Comparing antibody variants against a GYD domain-containing protein

The target is a GYD domain-containing protein from unclassified candidate division Zixibacteria.

Target sequence: MATFIMAMTINPNAKKMHADLSQQVNNSFEVFALNNIKLSSLYATLGRYDYLAIFETADQAVAFRTASMINSKGILETETWPVIPYDEFSKLIL

Starting antibody Fv, with its heavy chain (HC) and light chain (LC) each numbered sequentially: VH: EVQLLESGGGLVQPGGSLRLSCAASGFNINGLSMSWVRQAPGKGLEWVSSIRGVVGEIYYADSVKGRFTISRDNSKNTLYLQMNSLRAEDTAVYYCARLQAVILPDFIDFLVWGQGTTVTVSS VL: QAVLTQPASLSASPGASASLTCTLRSGINVGDYDIYWYQQKPGSPPQYLLRYFSDSDKQQGSGVPSRFSGSKDASANAGILLISGLQSEDEADYYCMIQHSNGYVFGGGTKLTVL

Predicted starting complex, target first:
């Protein structure tokens, strides 16, 4: 199992084009369920990003597909990072 | 194959109750928006209720608020509609459906409807 | 006032085209909505046909022939379902739908007769 963080921002063009942006954002989150991903966490943020999702999958291709699917809908733009716990990382460097 | 199968319809007197079930197969309903839509005899389609997305926010049409309750059991992959205080105007075929598309070039489309279950409310 | 209005019936000849309209009420703009279309034959559940937002943001339902297409008429504040090369099996009820006010709204439906 590999862990990913997906950071998301609302596409500025989506704000101009859709009457019910909050429903469109929530509909974009259904992509995780369509790919059989159980989110560990989903946060709204006040910084550079609007939302953060944390999830696990055994196959990194699922993470790529999920990001591509969300981006293609045009409501959210995504950045996706593979992550490991720091204690696991520290074992790799020594 | 993706399928939705409704059950629990029947004949009931005004003021009575029924519980409709919708068994999903071929996909997992957890985290997806699911809806009930009804069609009175000879009439058009009317949205009744939805449970929406990952959070599971619940919405009802004004005509059923306070009388109907939507829920889902993720362990049984089943959507429910508990209908209380039934009235003659609730007589309809009730469909379980996914109503809103996800735009994906290579993905299987889950915009499916069940066959419907008939609810008749009369003395 | 109805959110979506469809003509009750429409007739067209085999091989011709039918243009089915779905008009939004004043106060909301067709340009802001995904317009969903469903086909229902007698005794059967509705089936998804297509969704149209713009020429670059649309989806054909699985197995739906390309002779079914969506568009919008901004001046009429309406979604359009075009069926070209009409066949007898296209005789059905057609519903439009939008996501509105935290729910879904259907039009009243159009009965298409192919004579």
């Amino acid at each position: 199992m590999a862990t990913f963080i997906m950071a998301m921002t609302i596409n500025p063009n989506a704000k101009k084009m859709h009457a019910d942006l909050s429903q469109q954002v929530n509909n974009s989150f259904e992509v995780f369920a369509l790919n059989n991903i159980k989110l560990s966490s989903l946060y709204a943020t006040l910084g550079r990003y609007d939302y953060l999702a944390i999830f696990e999958t055994a196959d990194q291709a699922v993470a790529f597909r999920t990001a591509s699917m969300i981006n293609s809908k045009g409501i959210l733009e995504t950045e996706t990072w593979p992550v490991i716990p720091y204690d696991e990382f520290s074992k790799l460097i020594l | 194959e993706v399928q939705l199968l409704e059950s629990g319809g029947g004949l009931v007197q005004p003021g009575g109750s029924l519980r409709l079930s919708c068994a999903a197969s071929g996909f997992n309903i957890n985290g997806l928006s699911m809806s009930w839509v009804r069609q009175a005899p000879g009439k058009g389609l009317e949205w009744v209720s939805s449970i929406r997305g990952v959070v599971g926010e619940i919405y009802y049409a004004d005509s059923v608020k306070g009388r109907f309750t939507i829920s889902r059991d993720n362990s049984k992959n089943t959507l429910y509609l508990q209908m209380n205080s039934l009235r003659a105007e609730d007589t309809a075929v009730y469909y379980c459906a996914r109503l809103q598309a996800v735009i994906l070039p290579d993905f299987i489309d889950f915009l499916v409807w069940g066959q419907g279950t008939t609810v008749t409310v009369s003395s | 006032q109805a959110v979506l209005t469809q003509p009750a019936s429409l007739s067209a000849s085999p091989g011709a085209s039918a243009s089915l309209t779905c008009t939004l009420r004043s106060g909301i703009n067709v340009g802001d909505y995904d317009i969903y279309w469903y086909q229902q034959k007698p005794g059967s559940p509705p089936q998804y046909l297509l969704r149209y937002f713009s020429d670059s943001d649309k989806q054909q339902g699985s197995g739906v022939p390309s002779r079914f297409s969506g568009s919008k008429d901004a001046s009429a504040n309406a979604g359009i379902l075009l069926i070209s090369g009409l066949q007898s099996e296209d005789e059905a009820d057609y519903y439009c739908m939008i996501q509105h006010s935290n729910g879904y709204v259907f039009g009243g439906g159009t009965k298409l007769t192919v004579l």

Every structure and effect described here comes from computer prediction rather than measurement.

When you put F to M at HC position 107 and Y to F at LC position 33 into the starting binder, predicted affinity holds. In CDR-H3, HC M107 keeps the old ring's contact with target M69 and also reaches target L34. In CDR-L1, LC F33 rests on target A19 as tyrosine does, which suggests the hydroxyl is dispensable. The starting design remains the best so far.

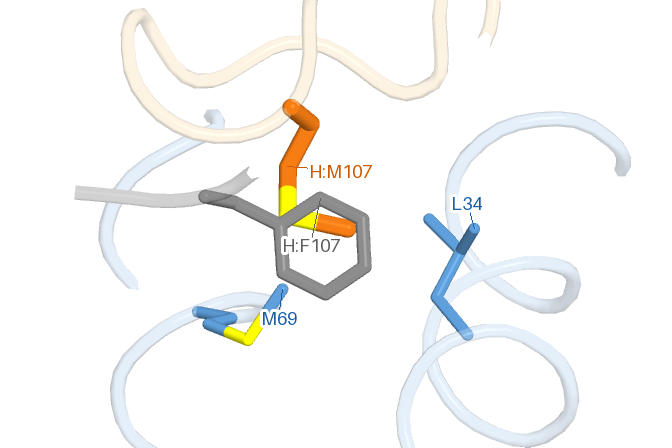
F to M at HC position 107, with the old side chain in gray overlaid on the new pose, the new one in orange, and target L34 and M69 in blue. Here and below, any dashes link polar atoms that lie close in one sampled model; the text goes by what most predictions agree on, which may be fewer bonds.

Our model estimates that V to D at HC position 54, in CDR-H2, leaves binding about the same. Valine lies against target F29, whereas aspartate, a poor partner for a hydrophobic ring, only grazes target L39. A new hydrogen bond from LC Q99 to target Q24 may compensate. The swap is not kept.

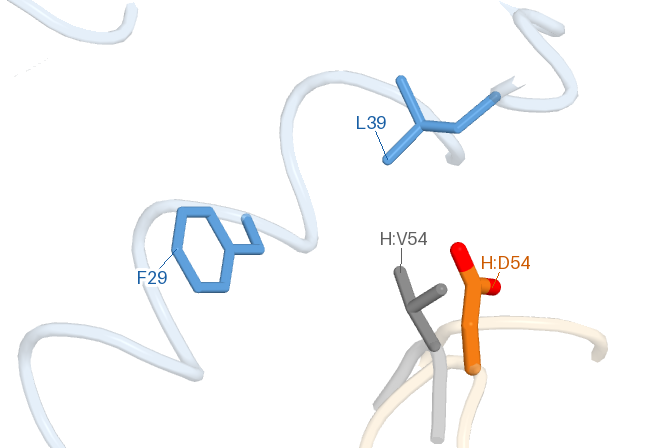
V to D at HC position 54, with target F29 and L39.

With N to D at HC position 30, predicted binding improves. This CDR-H1 asparagine only brushes target A33, but aspartate forms a salt bridge with target K38. The two side chains are similar in size, so the added negative charge is the likely cause, although contacts also shift elsewhere. This variant becomes the best design so far.

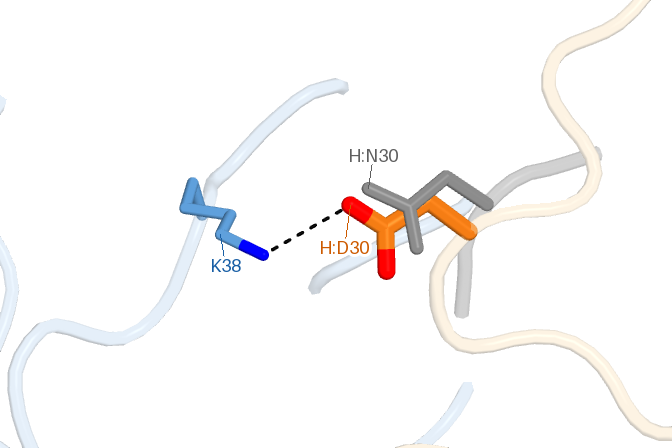
N to D at HC position 30, with target K38.

When you swap Y to R at LC position 33, computed affinity stays level. Arginine makes little of the contact that the ring has with target A19, and LC Q99 loses its hydrogen bond to target Q23. LC R51 also no longer sits near the like charge of target K73, which may offset those losses. Tyrosine stays.

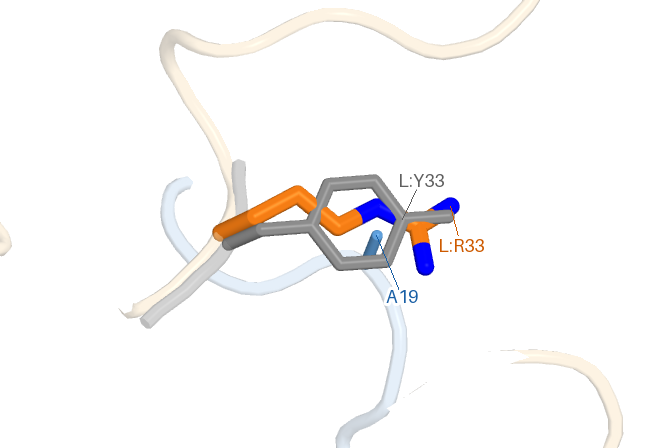
Y to R at LC position 33, with target A19.

Our model estimates that R to S at HC position 52, together with V to I at HC position 102, does not change binding. HC R52 lies against target Q23 and N26, while the short serine finds no lasting partner. HC V102 meets target N27 and L34, while isoleucine only skims the latter. The contacts do not explain why these losses are tolerated, and neither swap is kept.

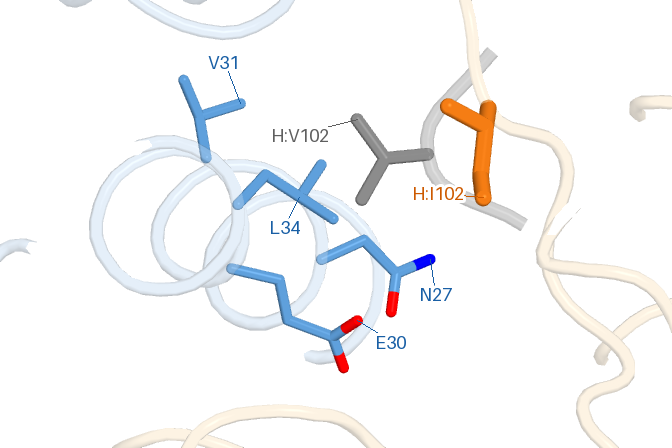
V to I at HC position 102, with target N27, E30, V31 and L34.

With G to R at HC position 31 and Q to N at LC position 99, predicted binding suffers. HC R31, like the glycine, hardly engages the target. LC N99 still touches target Q23 but lacks the longer glutamine's hydrogen bond. The salt bridge from HC D30 to target K38 also disappears, which may matter even though LC D57 gains one with target K73. Neither swap can be blamed alone, and both are dropped.

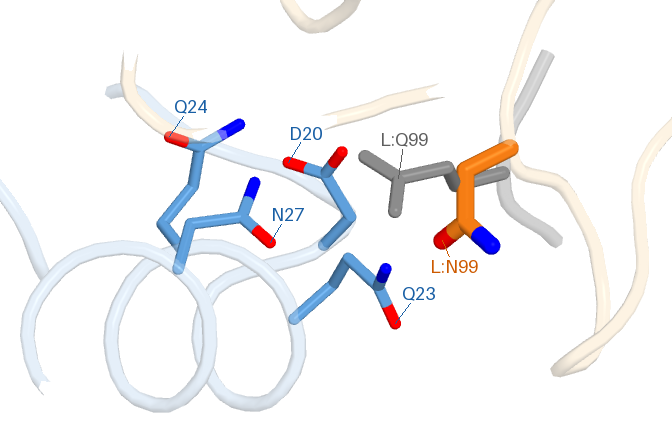
Q to N at LC position 99, with target D20, Q23, Q24 and N27.

When you put D to E at LC position 34 into the binder, expected affinity holds. Aspartate hydrogen-bonds to target Q24, while the longer glutamate only brushes target H18 and Q24. That bond appears dispensable, at least while the charge stays negative. Aspartate is retained.

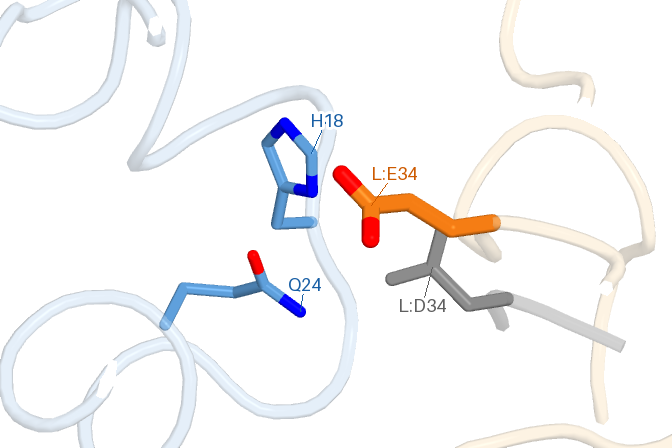
D to E at LC position 34, with target H18 and Q24.

Our model estimates that R to L at HC position 52 makes little difference to binding. Arginine's packing against target Q23 and N26 shrinks to a glancing contact with the latter. Elsewhere, LC Q99 loses its hydrogen bond to target Q23, and the LC S101 backbone gains one to target D20, perhaps an even trade. The swap is set aside.

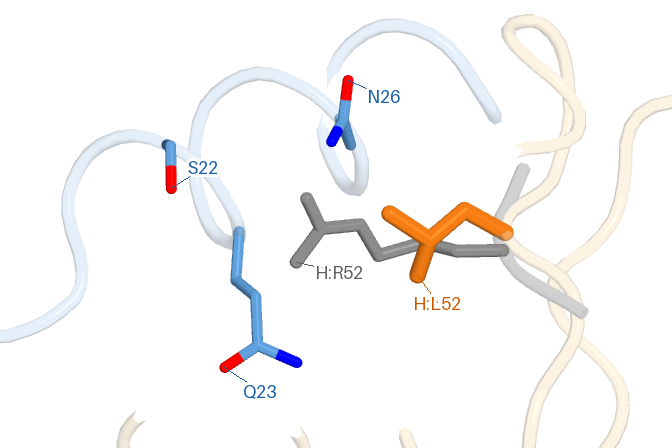
R to L at HC position 52, with target S22, Q23 and N26.

As for Q to Y at LC position 99, in CDR-L3, predicted binding improves. Tyrosine gives up glutamine's hydrogen bond to target Q23 but lies against both target D20 and Q23. New hydrogen bonds link HC Q100 and LC Y104 to target Q23, and the HC A101 backbone to target N27. The gain may therefore come from how the loops settle on this polar patch as much as from the ring. This variant is now the best design so far.

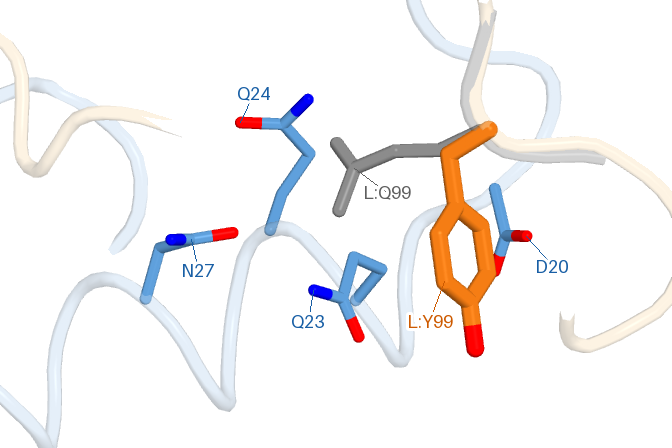
Q to Y at LC position 99, with target D20, Q23, Q24 and N27.

When you swap D to K at LC position 34, predicted affinity falls. Lysine preserves the hydrogen bond to target Q24 and packs against that residue, but it brings a positive charge close to target K73. Since glutamate is tolerated here even without the bond, repulsion is the likeliest explanation. Aspartate stays.

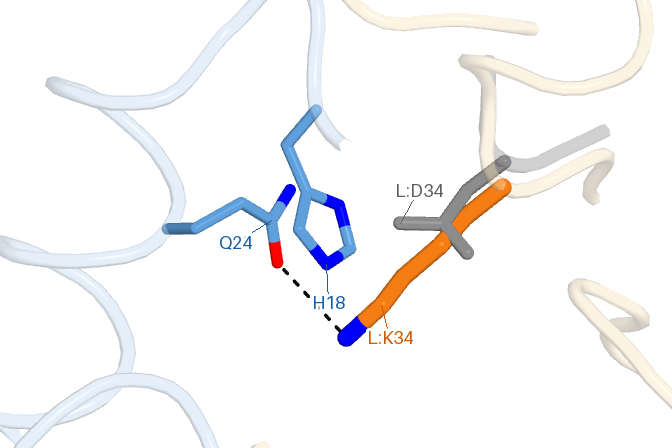
D to K at LC position 34, with target H18 and Q24.

Our model estimates that D to L at LC position 32 leaves binding unchanged. Both residues touch target A19 and form a backbone-to-backbone hydrogen bond with it, which needs no particular side chain. Leucine adds a hydrophobic contact with target M17 to no evident benefit, and is not kept.

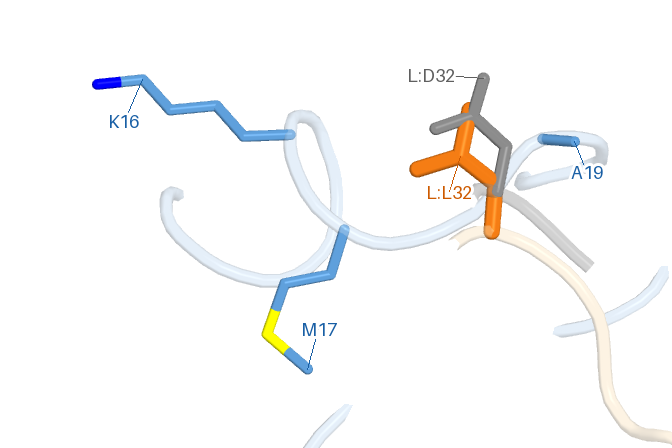
D to L at LC position 32, with target K16, M17 and A19.

With D to K at HC position 30 and R to H at HC position 52, modelled binding suffers. Lysine cannot pair with target K38 and merely grazes target A33. Histidine loses arginine's hydrogen bond to target S22 and its packing against target N26. Other replacements for HC R52 are tolerated, so the broken salt bridge is the stronger suspect, though this variant does not isolate it. Both swaps are discarded.

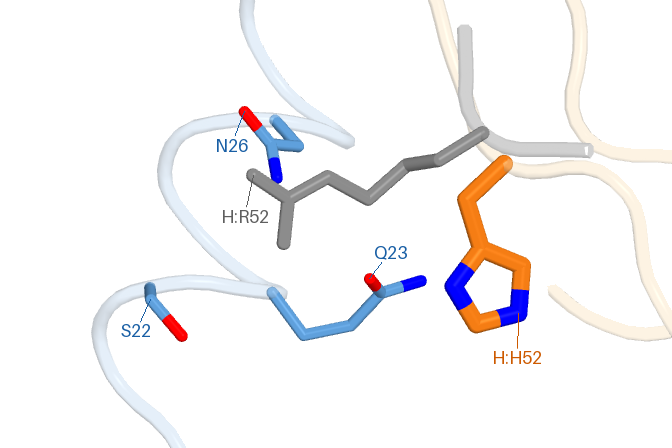
R to H at HC position 52, with target S22, Q23 and N26.

When you put I to G at HC position 103 into the binder, predicted affinity rises. Isoleucine scarcely reaches target K73, and glycine has no stable contact at all, but neighboring HC V102 now packs against target V31. Removing a bulky, branched side chain may let CDR-H3 fit the helix more closely. The variant becomes the best design so far.

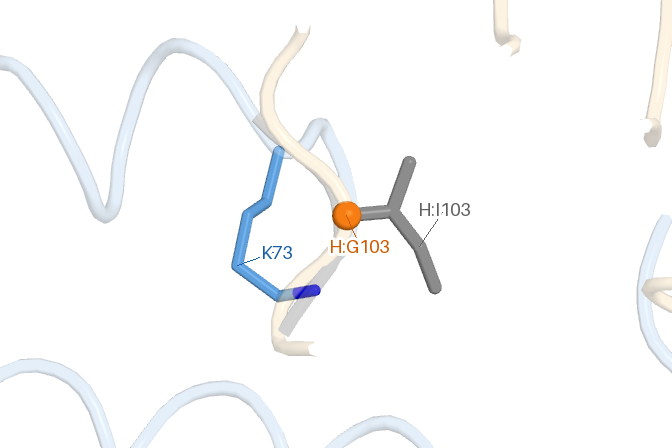
I to G at HC position 103, with target K73.

Our model estimates that Q to L at HC position 100, combined with Y to S at LC position 99, does not alter binding. Leucine stays against target Q23 without glutamine's hydrogen bond. Serine exchanges the ring's packing for a hydrogen bond to target D20, so there may be more than one way to satisfy this patch. Neither swap is carried forward.

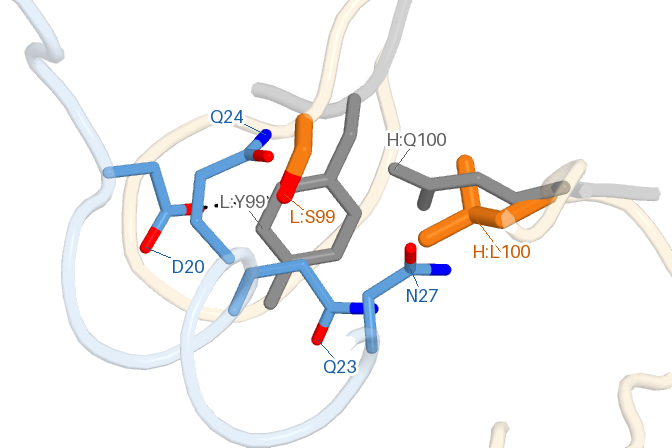
Y to S at LC position 99 and Q to L at HC position 100, with target D20, Q23, Q24 and N27.

In the case of R to I at HC position 52, predicted binding is unaffected. Arginine's hydrogen bond to target Q23 gives way to isoleucine packing against target N26. As with serine and leucine, the position seems not to need a positive charge. The best design so far keeps arginine.

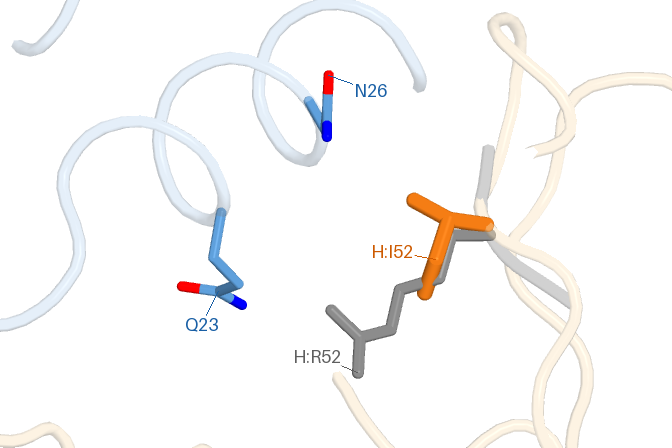
R to I at HC position 52, with target Q23 and N26.

When you swap Q to V at HC position 100, computed affinity holds. Glutamine packs and hydrogen-bonds with target Q23, whereas the shorter, nonpolar valine only skims target Q23 and N27. This suggests that the glutamine's bond contributes little by itself. Valine is not adopted.

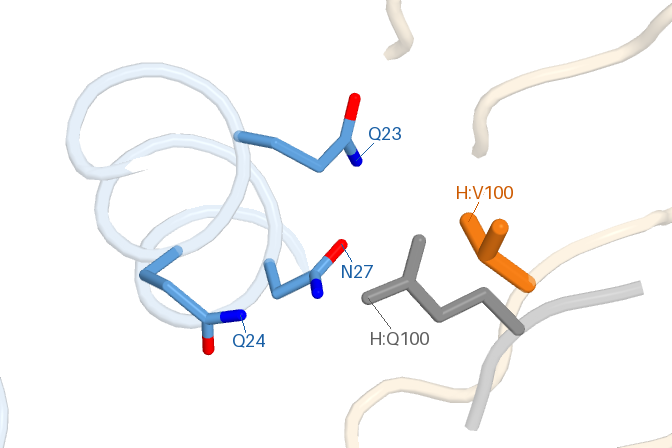
Q to V at HC position 100, with target Q23, Q24 and N27.

Our model estimates that D to E at HC position 106, together with D to G at LC position 32, boosts binding. HC D106 has no lasting contact, but glutamate, one carbon longer, reaches target M69. LC G32 gives up packing against target A19 yet keeps the backbone hydrogen bond. CDR-H3 contacts also shift, gaining on target N27 and V31 while losing some with target L34, S72 and K73. A better loop fit is plausible, but the credit cannot be divided between the swaps. Both are carried forward.

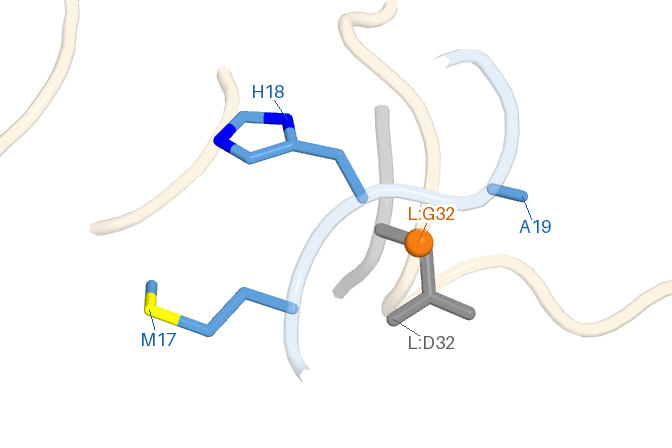
D to G at LC position 32, with target M17, H18 and A19.

With V to I at HC position 102 on its own, predicted binding is unaffected. Both side chains rest against target N27, V31 and K73, so the extra carbon seems to fit without adding anything useful. Valine stays.

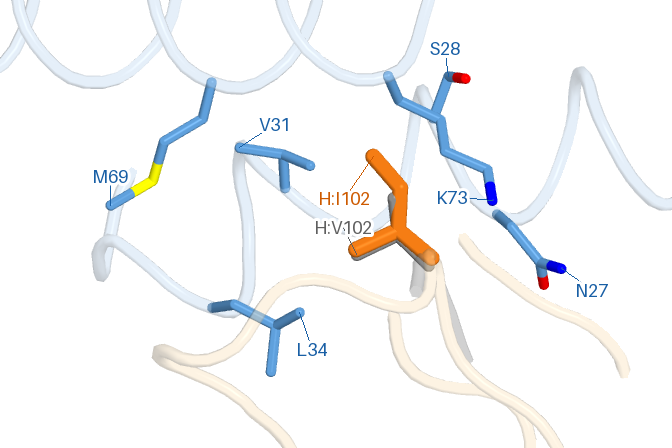
V to I at HC position 102, with target N27, S28, V31, L34, M69 and K73.

The best design overall combines N to D at HC position 30, I to G at HC position 103, D to E at HC position 106, D to G at LC position 32 and Q to Y at LC position 99. Its predicted binding is far better than that of the start, and its interface is modelled with confidence.

Final sequence: VH: EVQLLESGGGLVQPGGSLRLSCAASGFNIDGLSMSWVRQAPGKGLEWVSSIRGVVGEIYYADSVKGRFTISRDNSKNTLYLQMNSLRAEDTAVYYCARLQAVGLPEFIDFLVWGQGTTVTVSS VL: QAVLTQPASLSASPGASASLTCTLRSGINVGGYDIYWYQQKPGSPPQYLLRYFSDSDKQQGSGVPSRFSGSKDASANAGILLISGLQSEDEADYYCMIYHSNGYVFGGGTKLTVL

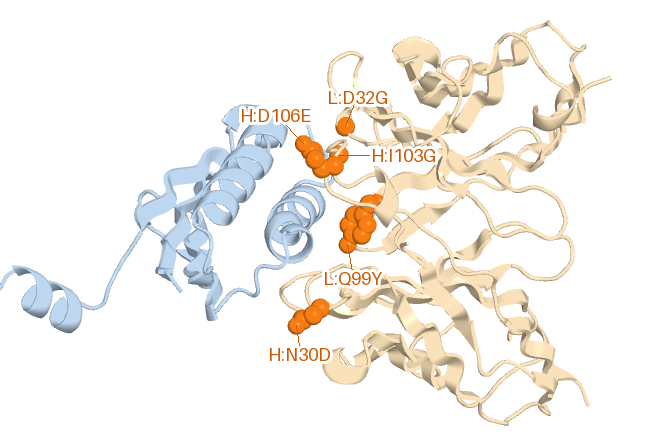
The final complex, with the target in pale blue, the binder in pale orange and the side chains that differ from the start as orange spheres.

Against this target, the predictions favor hydrophobic coverage of its helices: HC L32, V54, V102, L104, F107 and F110 together cover target F29, V31, A33, L34 and M69. Alongside that patch, they favor aspartate at HC position 30 to pair with target K38. HC S33 and R98 engage target E30 in both the starting and final designs, although no variant tests them.

Near target D20 and Q23, the predictions favor tyrosine over glutamine at LC position 99. They also favor glycine at HC position 103, and glutamate at HC position 106 when paired with glycine at LC position 32, whose backbone holds target A19. HC positions 52 and 100 accept several side chains without gain. Avoid lysine at LC position 34, near target K73, and be wary of changes that break the salt bridge to target K38, since both variants that lose it are predicted to bind less well.